# Tuning an antibody against Replication factor A protein 3

The target is Replication factor A protein 3 from a plant of the Asteraceae family, a subunit of the complex that protects single-stranded DNA. The sequence used here may cover just one domain. The site combines a largely hydrophobic helical patch with neighbouring strands and loops, and the binder is an antibody Fv. All structures and binding effects described here come from computer prediction, with none measured in the laboratory.

Target sequence: MDTQNPAVLVNGDLLRNYVGTRVRTVIQVVRPDAGGLTGRSTDEKQIVVKGTLPSPLTTFVEVIGVADTAQSIRAEIVTNFGDAFDTNNFNQLCQLANGDYRHLFI

Starting antibody: VH: EVQLVQSGAEVKKPGSSVKVSCKASGGTLSKYFVSWVRQAPGQGLEWMGGIIASFGLINYAQKFQGRVTITADESTSTAYMELSSLRSEDTAVYYCARDSGKTTALEIWGQGTLVTVSS VL: NFMLTQPHSVSESPGKTVTISCTRSSGRLESNLLYWYQQRPGSAPTTVIYRGDKRPSGVPDRFSGSIDSSSNSASLTISGLKTEDEADYYCQSFDIIVFAQVFGGGTKLTVL

The two are predicted to dock like this:
Amino acid sequence: MDTQNPAVLVNGDLLRNYVGTRVRTVIQVVRPDAGGLTGRSTDEKQIVVKGTLPSPLTTFVEVIGVADTAQSIRAEIVTNFGDAFDTNNFNQLCQLANGDYRHLFI
Amino acid sequence: EVQLVQSGAEVKKPGSSVKVSCKASGGTLSKYFVSWVRQAPGQGLEWMGGIIASFGLINYAQKFQGRVTITADESTSTAYMELSSLRSEDTAVYYCARDSGKTTALEIWGQGTLVTVSS
Amino acid sequence: NFMLTQPHSVSESPGKTVTISCTRSSGRLESNLLYWYQQRPGSAPTTVIYRGDKRPSGVPDRFSGSIDSSSNSASLTISGLKTEDEADYYCQSFDIIVFAQVFGGGTKLTVL
């Protein structure tokens, strides 16, 4: 298990650029599914998360895992983030992390 | 090499506000994550919030949301922290700190500003 | 969101080795976001370890850092302890999701 490499911070729009790469994101849970959940990214894209979920789930979860498609993540870790989350701020942080300020996130 | 120079010590009454300045010499602040960290007597370090002025990002610790305002003046390379509705438990040394441009480590610290809140 | 827990105090004799722990309460501790600071009385903190195990220029090699994933903790180890090492030590991590600094409670090191 590689706990030493940072996952790239992404929202739904950015996920397509990181297929095959370890990513970190925040997902609003829409419904649990067999083997995972279906949710909404902070920029309102539908994302499928496959993997073990915390029980019980909160409305927002952090997902660390490998992007397996532009709309799905194979989760390594899913962590409850509660029922309130600043999605606009998170989208700002994703832009920051994927631009000239990348050094602040790695 | 960059130094952060903070405004001088202040004595304040409960219910008032304080505004502490943090000026960079030998460098700039606007492209860096500038944090404000306080330390009450005999206590640990407590992050209050931070700013990346050139990006327009300002984040506050939940404990201080609604009482703290962090700003920057890019033309003078100065960041400011204003804490309102002061109470005696706000007595602390207030530090500004900046990253190096390479990591999130707080590598460059101001000298600290003692704010004493007493009646 | 998460807390970092340190022992309140540790003490040890000159020449010996001391280890200060830092445990993250929830979520995985990430070495690339883990830092250690030294603070002497009346002074601002200075960085002694960055990114879990790296030393800034000017920090003696008797200071070392490590991560134990199984206990979700970091350690600062000071070997060949000197009286000038007597200080408060803070671990700190960064919550990249909410873009916030998180400090441990601090550990007072006494060298007797």

Antibody residues are marked HC (heavy chain) or LC (light chain), and unmarked residues belong to the target. Numbering runs sequentially along each chain.

At the outset, the HC lies against target L93, L96, Y101 and L104. LC I97 and LC F99 reach hydrophobic residues including F81, F90 and F105, while LC E30 forms a salt bridge with R24. Each candidate is compared with the parent sequence, meaning the best design up to that point.

## 1. LC N32→Y

What happens when a small amide in CDR-L1 gives way to tyrosine?

Prediction: The modelled interaction gets stronger, and this candidate becomes the parent sequence. The asparagine hydrogen-bonds to the backbone of target I106. Tyrosine instead lies along Q4, N5 and P6 and hydrogen-bonds to R24, while its backbone and that of LC S31 pair with the backbone of T3. A broad ring with a polar tip seems well suited to holding the target's N-terminal segment.

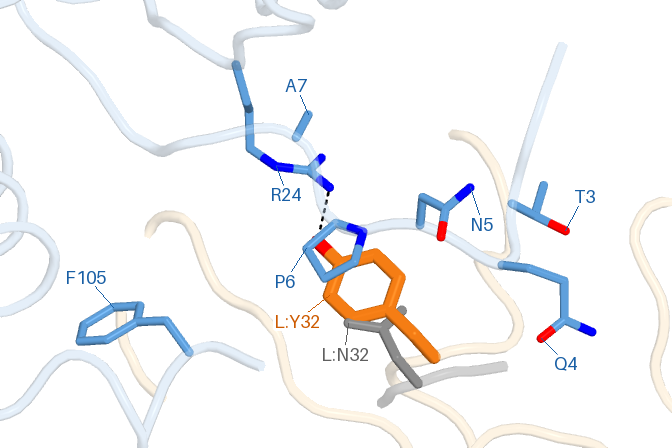
LC N32→Y, with the old side chain in gray, the new one in orange, and target residues including T3, Q4, P6 and R24 in blue. The close-ups each come from a single predicted structure, whose polar contacts are dashed; the text goes by what most predictions agree on, which may be fewer bonds.

## 2. LC E30→L/S31→M

How does CDR-L1 respond when two polar residues turn hydrophobic?

Prediction: The pair is predicted to diminish binding and is set aside. LC L30 touches target T3 but cannot keep the glutamate's salt bridge to R24. LC M31 retains the backbone pairing with T3, yet loses the serine's other hydrogen bonds to T3 and Q4. Packing appears a poor substitute for these polar links, though the two replacements cannot be judged separately.

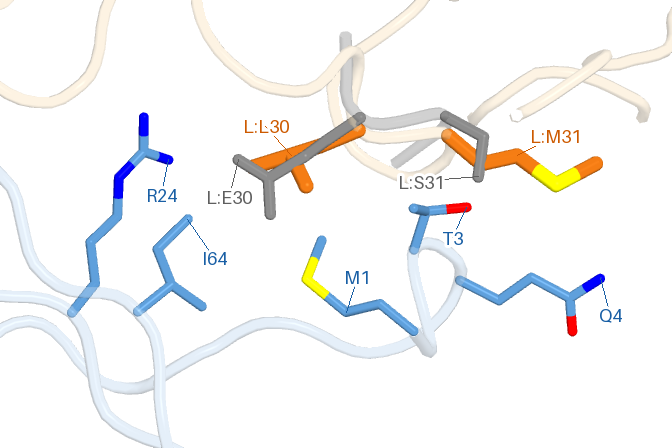
LC E30→L/S31→M beside target M1, T3, Q4, R24 and I64.

## 3. LC R28→W

Does it matter whether this CDR-L1 side chain is charged or aromatic?

Prediction: Computed binding stays about the same, so arginine remains. Both residues rest against target M1 and I77, suggesting that arginine's long stem and tryptophan's ring offer comparable surfaces here.

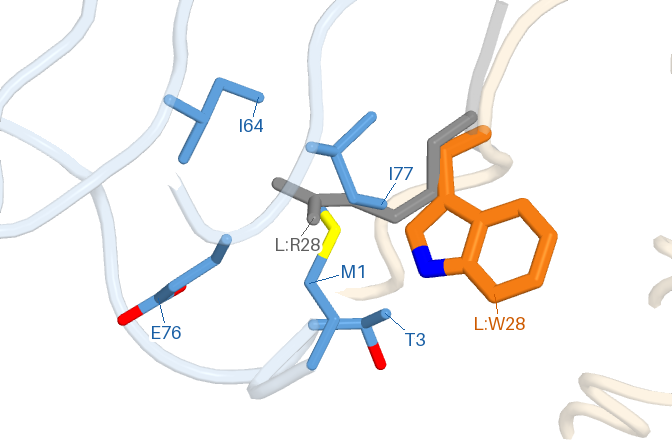
LC R28→W with target M1, T3, I64, E76 and I77.

## 4. HC F55→V

What follows from shrinking a CDR-H2 residue that faces the helical patch?

Prediction: The replacement is predicted to boost binding greatly, and it is carried forward. Phenylalanine contacts target Q92, L96 and Y101, whereas valine keeps only the latter two. Elsewhere, HC D99 gains a hydrogen bond to H103 and LC I96 reaches L9. The smaller side chain may let the antibody settle more comfortably, but the contacts alone do not explain so large a gain.

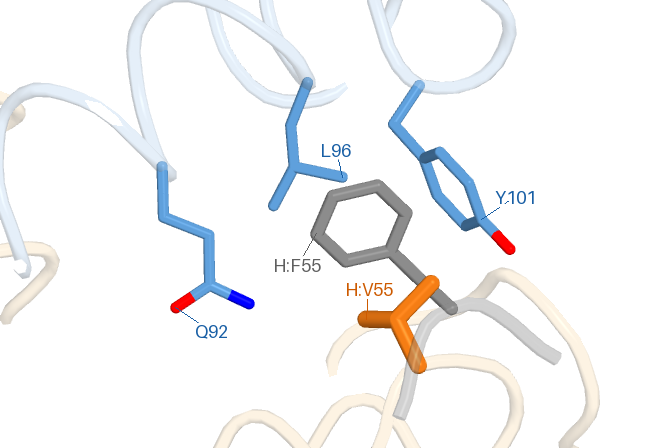
HC F55→V facing target Q92, L96 and Y101.

## 5. HC Y32→H/LC D95→E

What comes of pairing a smaller ring in CDR-H1 with a longer acid in CDR-L3?

Prediction: The modelled interaction strengthens, and both replacements enter the parent sequence. HC Y32 has no lasting target contact, while histidine grazes H103. LC D95 only brushes F81, but glutamate packs against it, as LC V98 now does too. That added packing may outweigh the approach to the like-charged target E62, although neither replacement is tested alone.

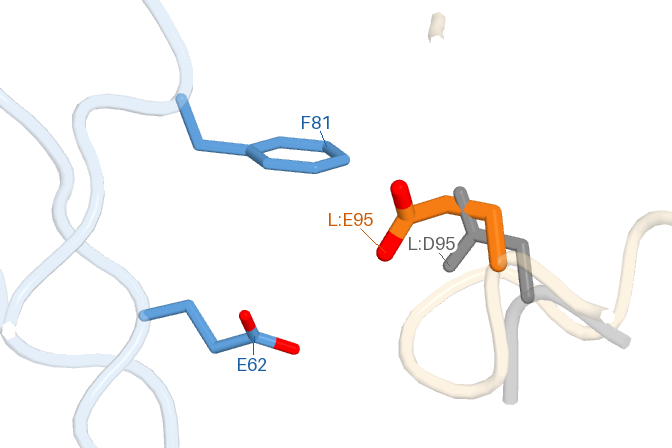
LC D95→E next to target E62 and F81.

## 6. LC L29→K

What does lysine do at a CDR-L1 position that hardly meets the target?

Prediction: It is expected to diminish binding, so leucine stays. Leucine skims target T3, and lysine finds no stable partner. Next door, LC R28 loses its contact with T3 and the salt bridge it makes to E76 in the parent sequence. The effect is probably indirect, with leucine helping to shape the loop.

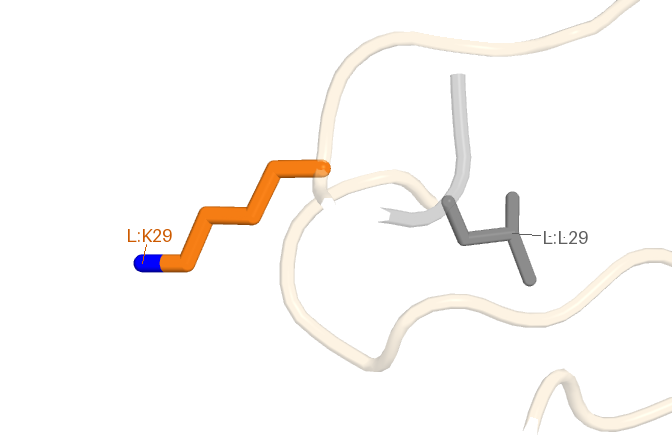
LC L29→K, with no target residue near enough to be drawn.

## 7. LC S31→L

How does the antibody fare when this CDR-L1 serine alone becomes hydrophobic?

Prediction: The modelled interaction gets much weaker, and the candidate is dropped. Serine sits in a web of hydrogen bonds with target T3 and Q4. Leucine makes none of them and, in a shifted pose, lies against I64 and I77. Together with candidate 2, this suggests that the N-terminal segment favors a small polar partner here.

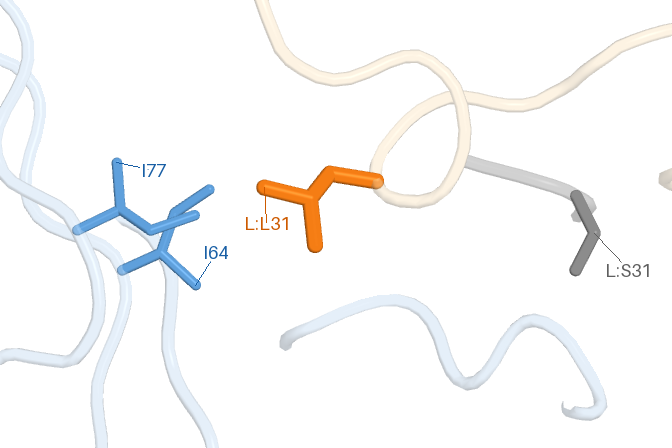
LC S31→L near target I64 and I77, with the parent antibody overlaid on the new pose.

## 8. LC L29→I

Does moving the branch point of this CDR-L1 side chain make a difference?

Prediction: Computed binding diminishes sharply, and leucine is retained. A faint contact with target T3 becomes an equally faint one with Q4, and LC R28 again loses its links to T3 and E76. Since both lysine and isoleucine fall short, the loop may depend on leucine's particular shape. The contacts leave unclear why the more conservative replacement costs more.

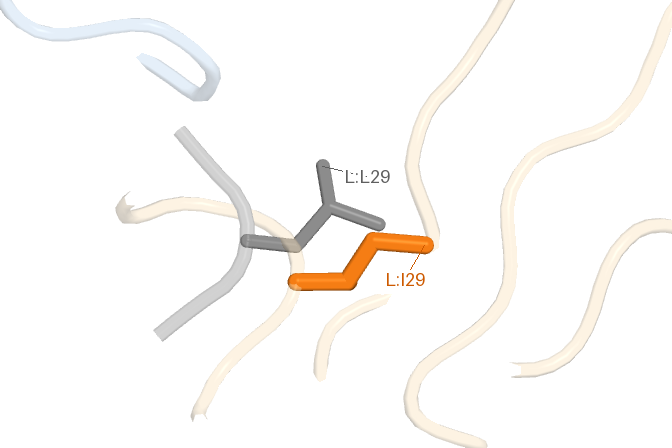
LC L29→I, with no target residue within drawing distance.

## 9. LC D53→L

What if an acid in CDR-L2 is exchanged for a nonpolar residue?

Prediction: The modelled interaction is essentially unchanged, and the parent sequence stands. Aspartate hydrogen-bonds to target Q4, while leucine packs against the same residue. The two kinds of contact appear to be of similar value at this spot.

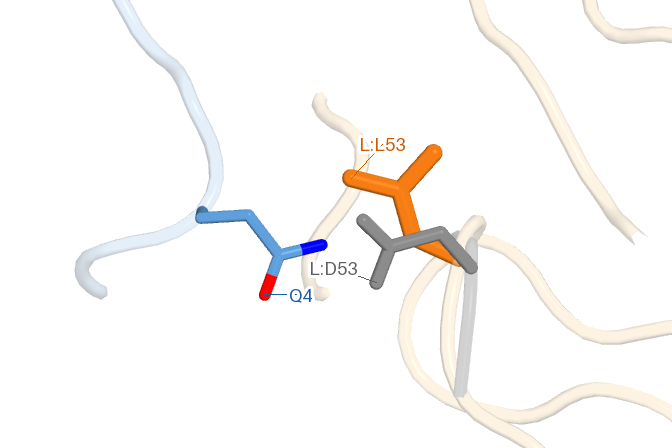
LC D53→L beside target Q4.

## 10. LC R28→K

How does one positive side chain compare with another in CDR-L1?

Prediction: Expected binding holds level, so lysine is not adopted. It preserves the salt bridge to target E76 and the packing on I77, and it still sits near the positive R22. Contacts with M1 and T3 disappear, as do some hydrogen bonds from LC S31 to T3. A new hydrogen bond from LC Y32 to the A7 backbone may help compensate.

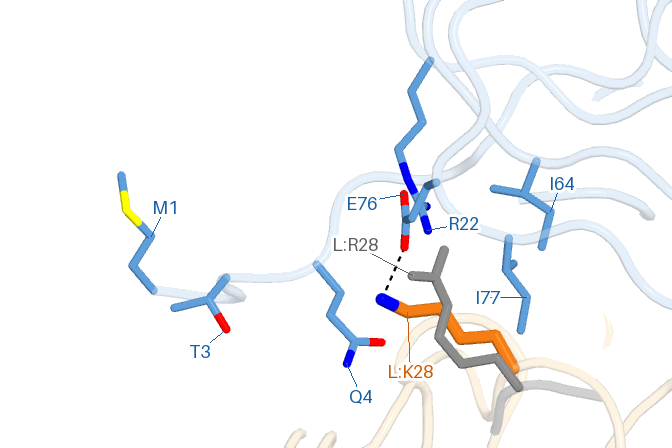
LC R28→K among target residues including M1, T3, R22, E76 and I77.

## 11. HC T103→Y

What is the effect of adding an aromatic ring to CDR-H3?

Prediction: There is no appreciable change in modelled binding, and threonine stays. It lightly touches target H103 and I106, whereas tyrosine packs against I106. LC K54 also gains a hydrogen bond to Q4. Extra contact with the target's last residue apparently adds little.

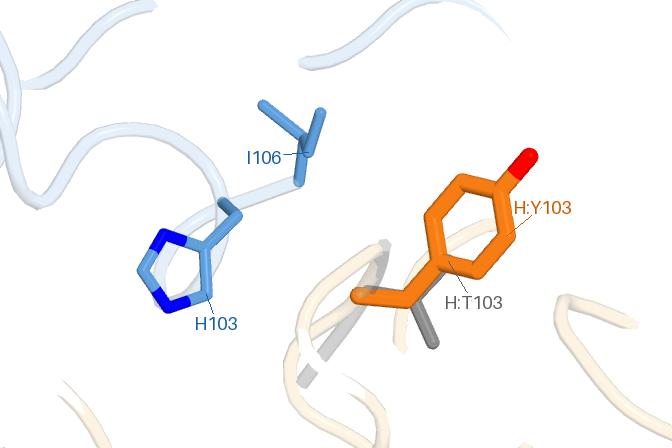
HC T103→Y near target H103 and I106.

## 12. LC R28→W/I96→F

What happens when CDR-L1 and CDR-L3 each receive a bulky aromatic residue?

Prediction: Together they weaken the modelled interaction, and neither is kept. LC W28 lies against target I64, E76 and I77, giving up the E76 salt bridge and the contacts with M1 and T3. LC F96 keeps isoleucine's contact with F105 but loses R24. Tryptophan's neutral showing in candidate 3 casts suspicion on phenylalanine. However, that earlier parent sequence has no E76 salt bridge to lose, so either replacement could contribute.

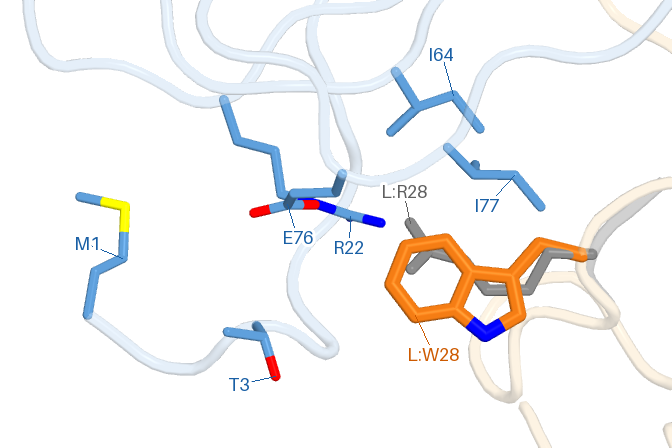
LC R28→W with target M1, T3, R22, I64, E76 and I77.

## 13. HC T104→S

Does removing one methyl group from CDR-H3 register?

Prediction: Binding is computed to be about the same, leaving the parent sequence in place. Threonine touches target L104 and F105. Serine keeps L104 and adds a backbone hydrogen bond with H103, to which HC D99 also bonds. These polar gains plausibly balance the lost packing.

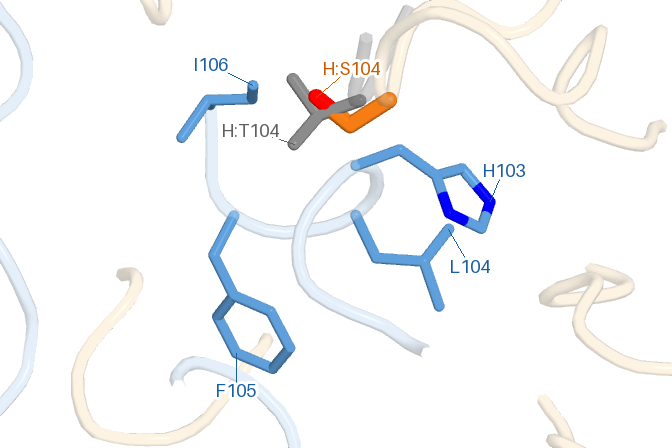
HC T104→S alongside target H103, L104, F105 and I106.

## 14. LC G27→T/I96→L

What results from replacing a CDR-L1 glycine while swapping isomers in CDR-L3?

Prediction: This candidate is predicted to diminish binding greatly and is discarded. LC T27 packs against target T79, which glycine scarcely reaches, and LC L96 keeps the contacts with R24 and F105. The losses lie nearby: the salt bridges from LC R28 to E76 and from LC E30 to R22 both break. Glycine may permit a loop conformation that threonine resists, but a contribution from leucine cannot be excluded.

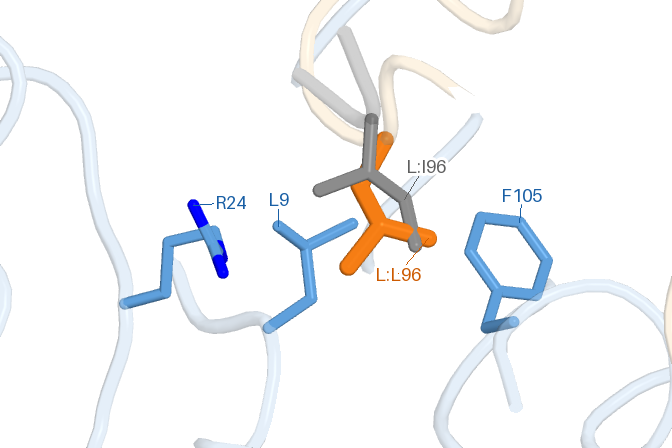
LC I96→L beside target L9, R24 and F105.

## 15. LC Y32→R

How does arginine compare with the tyrosine in CDR-L1?

Prediction: The modelled interaction gets weaker, so tyrosine remains. In the parent sequence it contacts target Q4, P6 and I106, hydrogen-bonds to R24 and pairs with the T3 backbone. Arginine keeps only P6, and LC S31 loses some of its bonds to T3. Like the original asparagine, arginine lacks the ring that seems to fit this surface, and its charge may be unwelcome near R24.

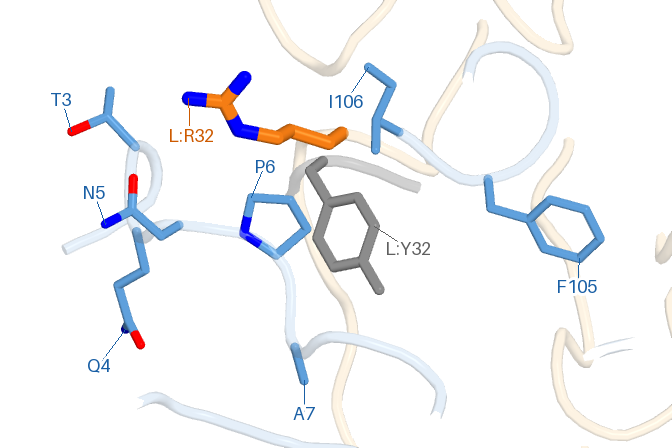
LC Y32→R with target residues including T3, Q4, P6 and I106.

## The resulting antibody

The best design overall is candidate 5, which carries HC Y32→H/F55→V and LC N32→Y/D95→E. It is predicted to bind far more strongly than the starting antibody, and its interface is modelled with confidence.

Final sequence: VH: EVQLVQSGAEVKKPGSSVKVSCKASGGTLSKHFVSWVRQAPGQGLEWMGGIIASVGLINYAQKFQGRVTITADESTSTAYMELSSLRSEDTAVYYCARDSGKTTALEIWGQGTLVTVSS VL: NFMLTQPHSVSESPGKTVTISCTRSSGRLESYLLYWYQQRPGSAPTTVIYRGDKRPSGVPDRFSGSIDSSSNSASLTISGLKTEDEADYYCQSFEIIVFAQVFGGGTKLTVL

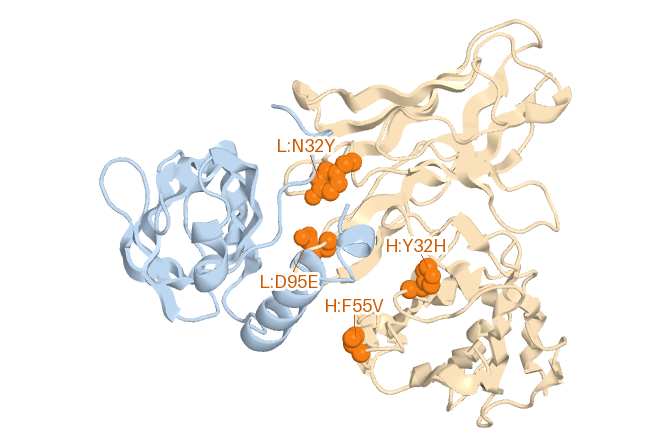
The whole final complex, with the target in pale blue, the antibody in pale orange, and side chains that differ from the start as orange spheres.

## What this target wants from a binder

The predictions favor hydrophobic coverage of the helical patch and adjoining strands. HC F33, I52, V55 and L57 together cover target L93, L96, Y101 and L104, with compact valine much preferred to phenylalanine at HC 55. LC I96 through F99 cover target V26, F81, F85, F90 and F105, although only LC 96 is varied among them. HC H32 and LC E95 are favored as a pair.

Along the target's N-terminal segment, the models favor a small hydrogen-bonding serine at LC 31 and tyrosine at LC 32, with an acid at LC 30 facing target R22 and R24. LC L29, and possibly LC G27, appear to support this loop despite making little contact themselves. LC 28, LC 53, HC 103 and HC 104 tolerate the single replacements tried, without predicted gain.

The predictions argue against bulky hydrophobic residues at LC 31, arginine at LC 32, and even the conservative isoleucine at LC 29. Replacing LC I96 also calls for caution, since both paired candidates that do so weaken the modelled interaction.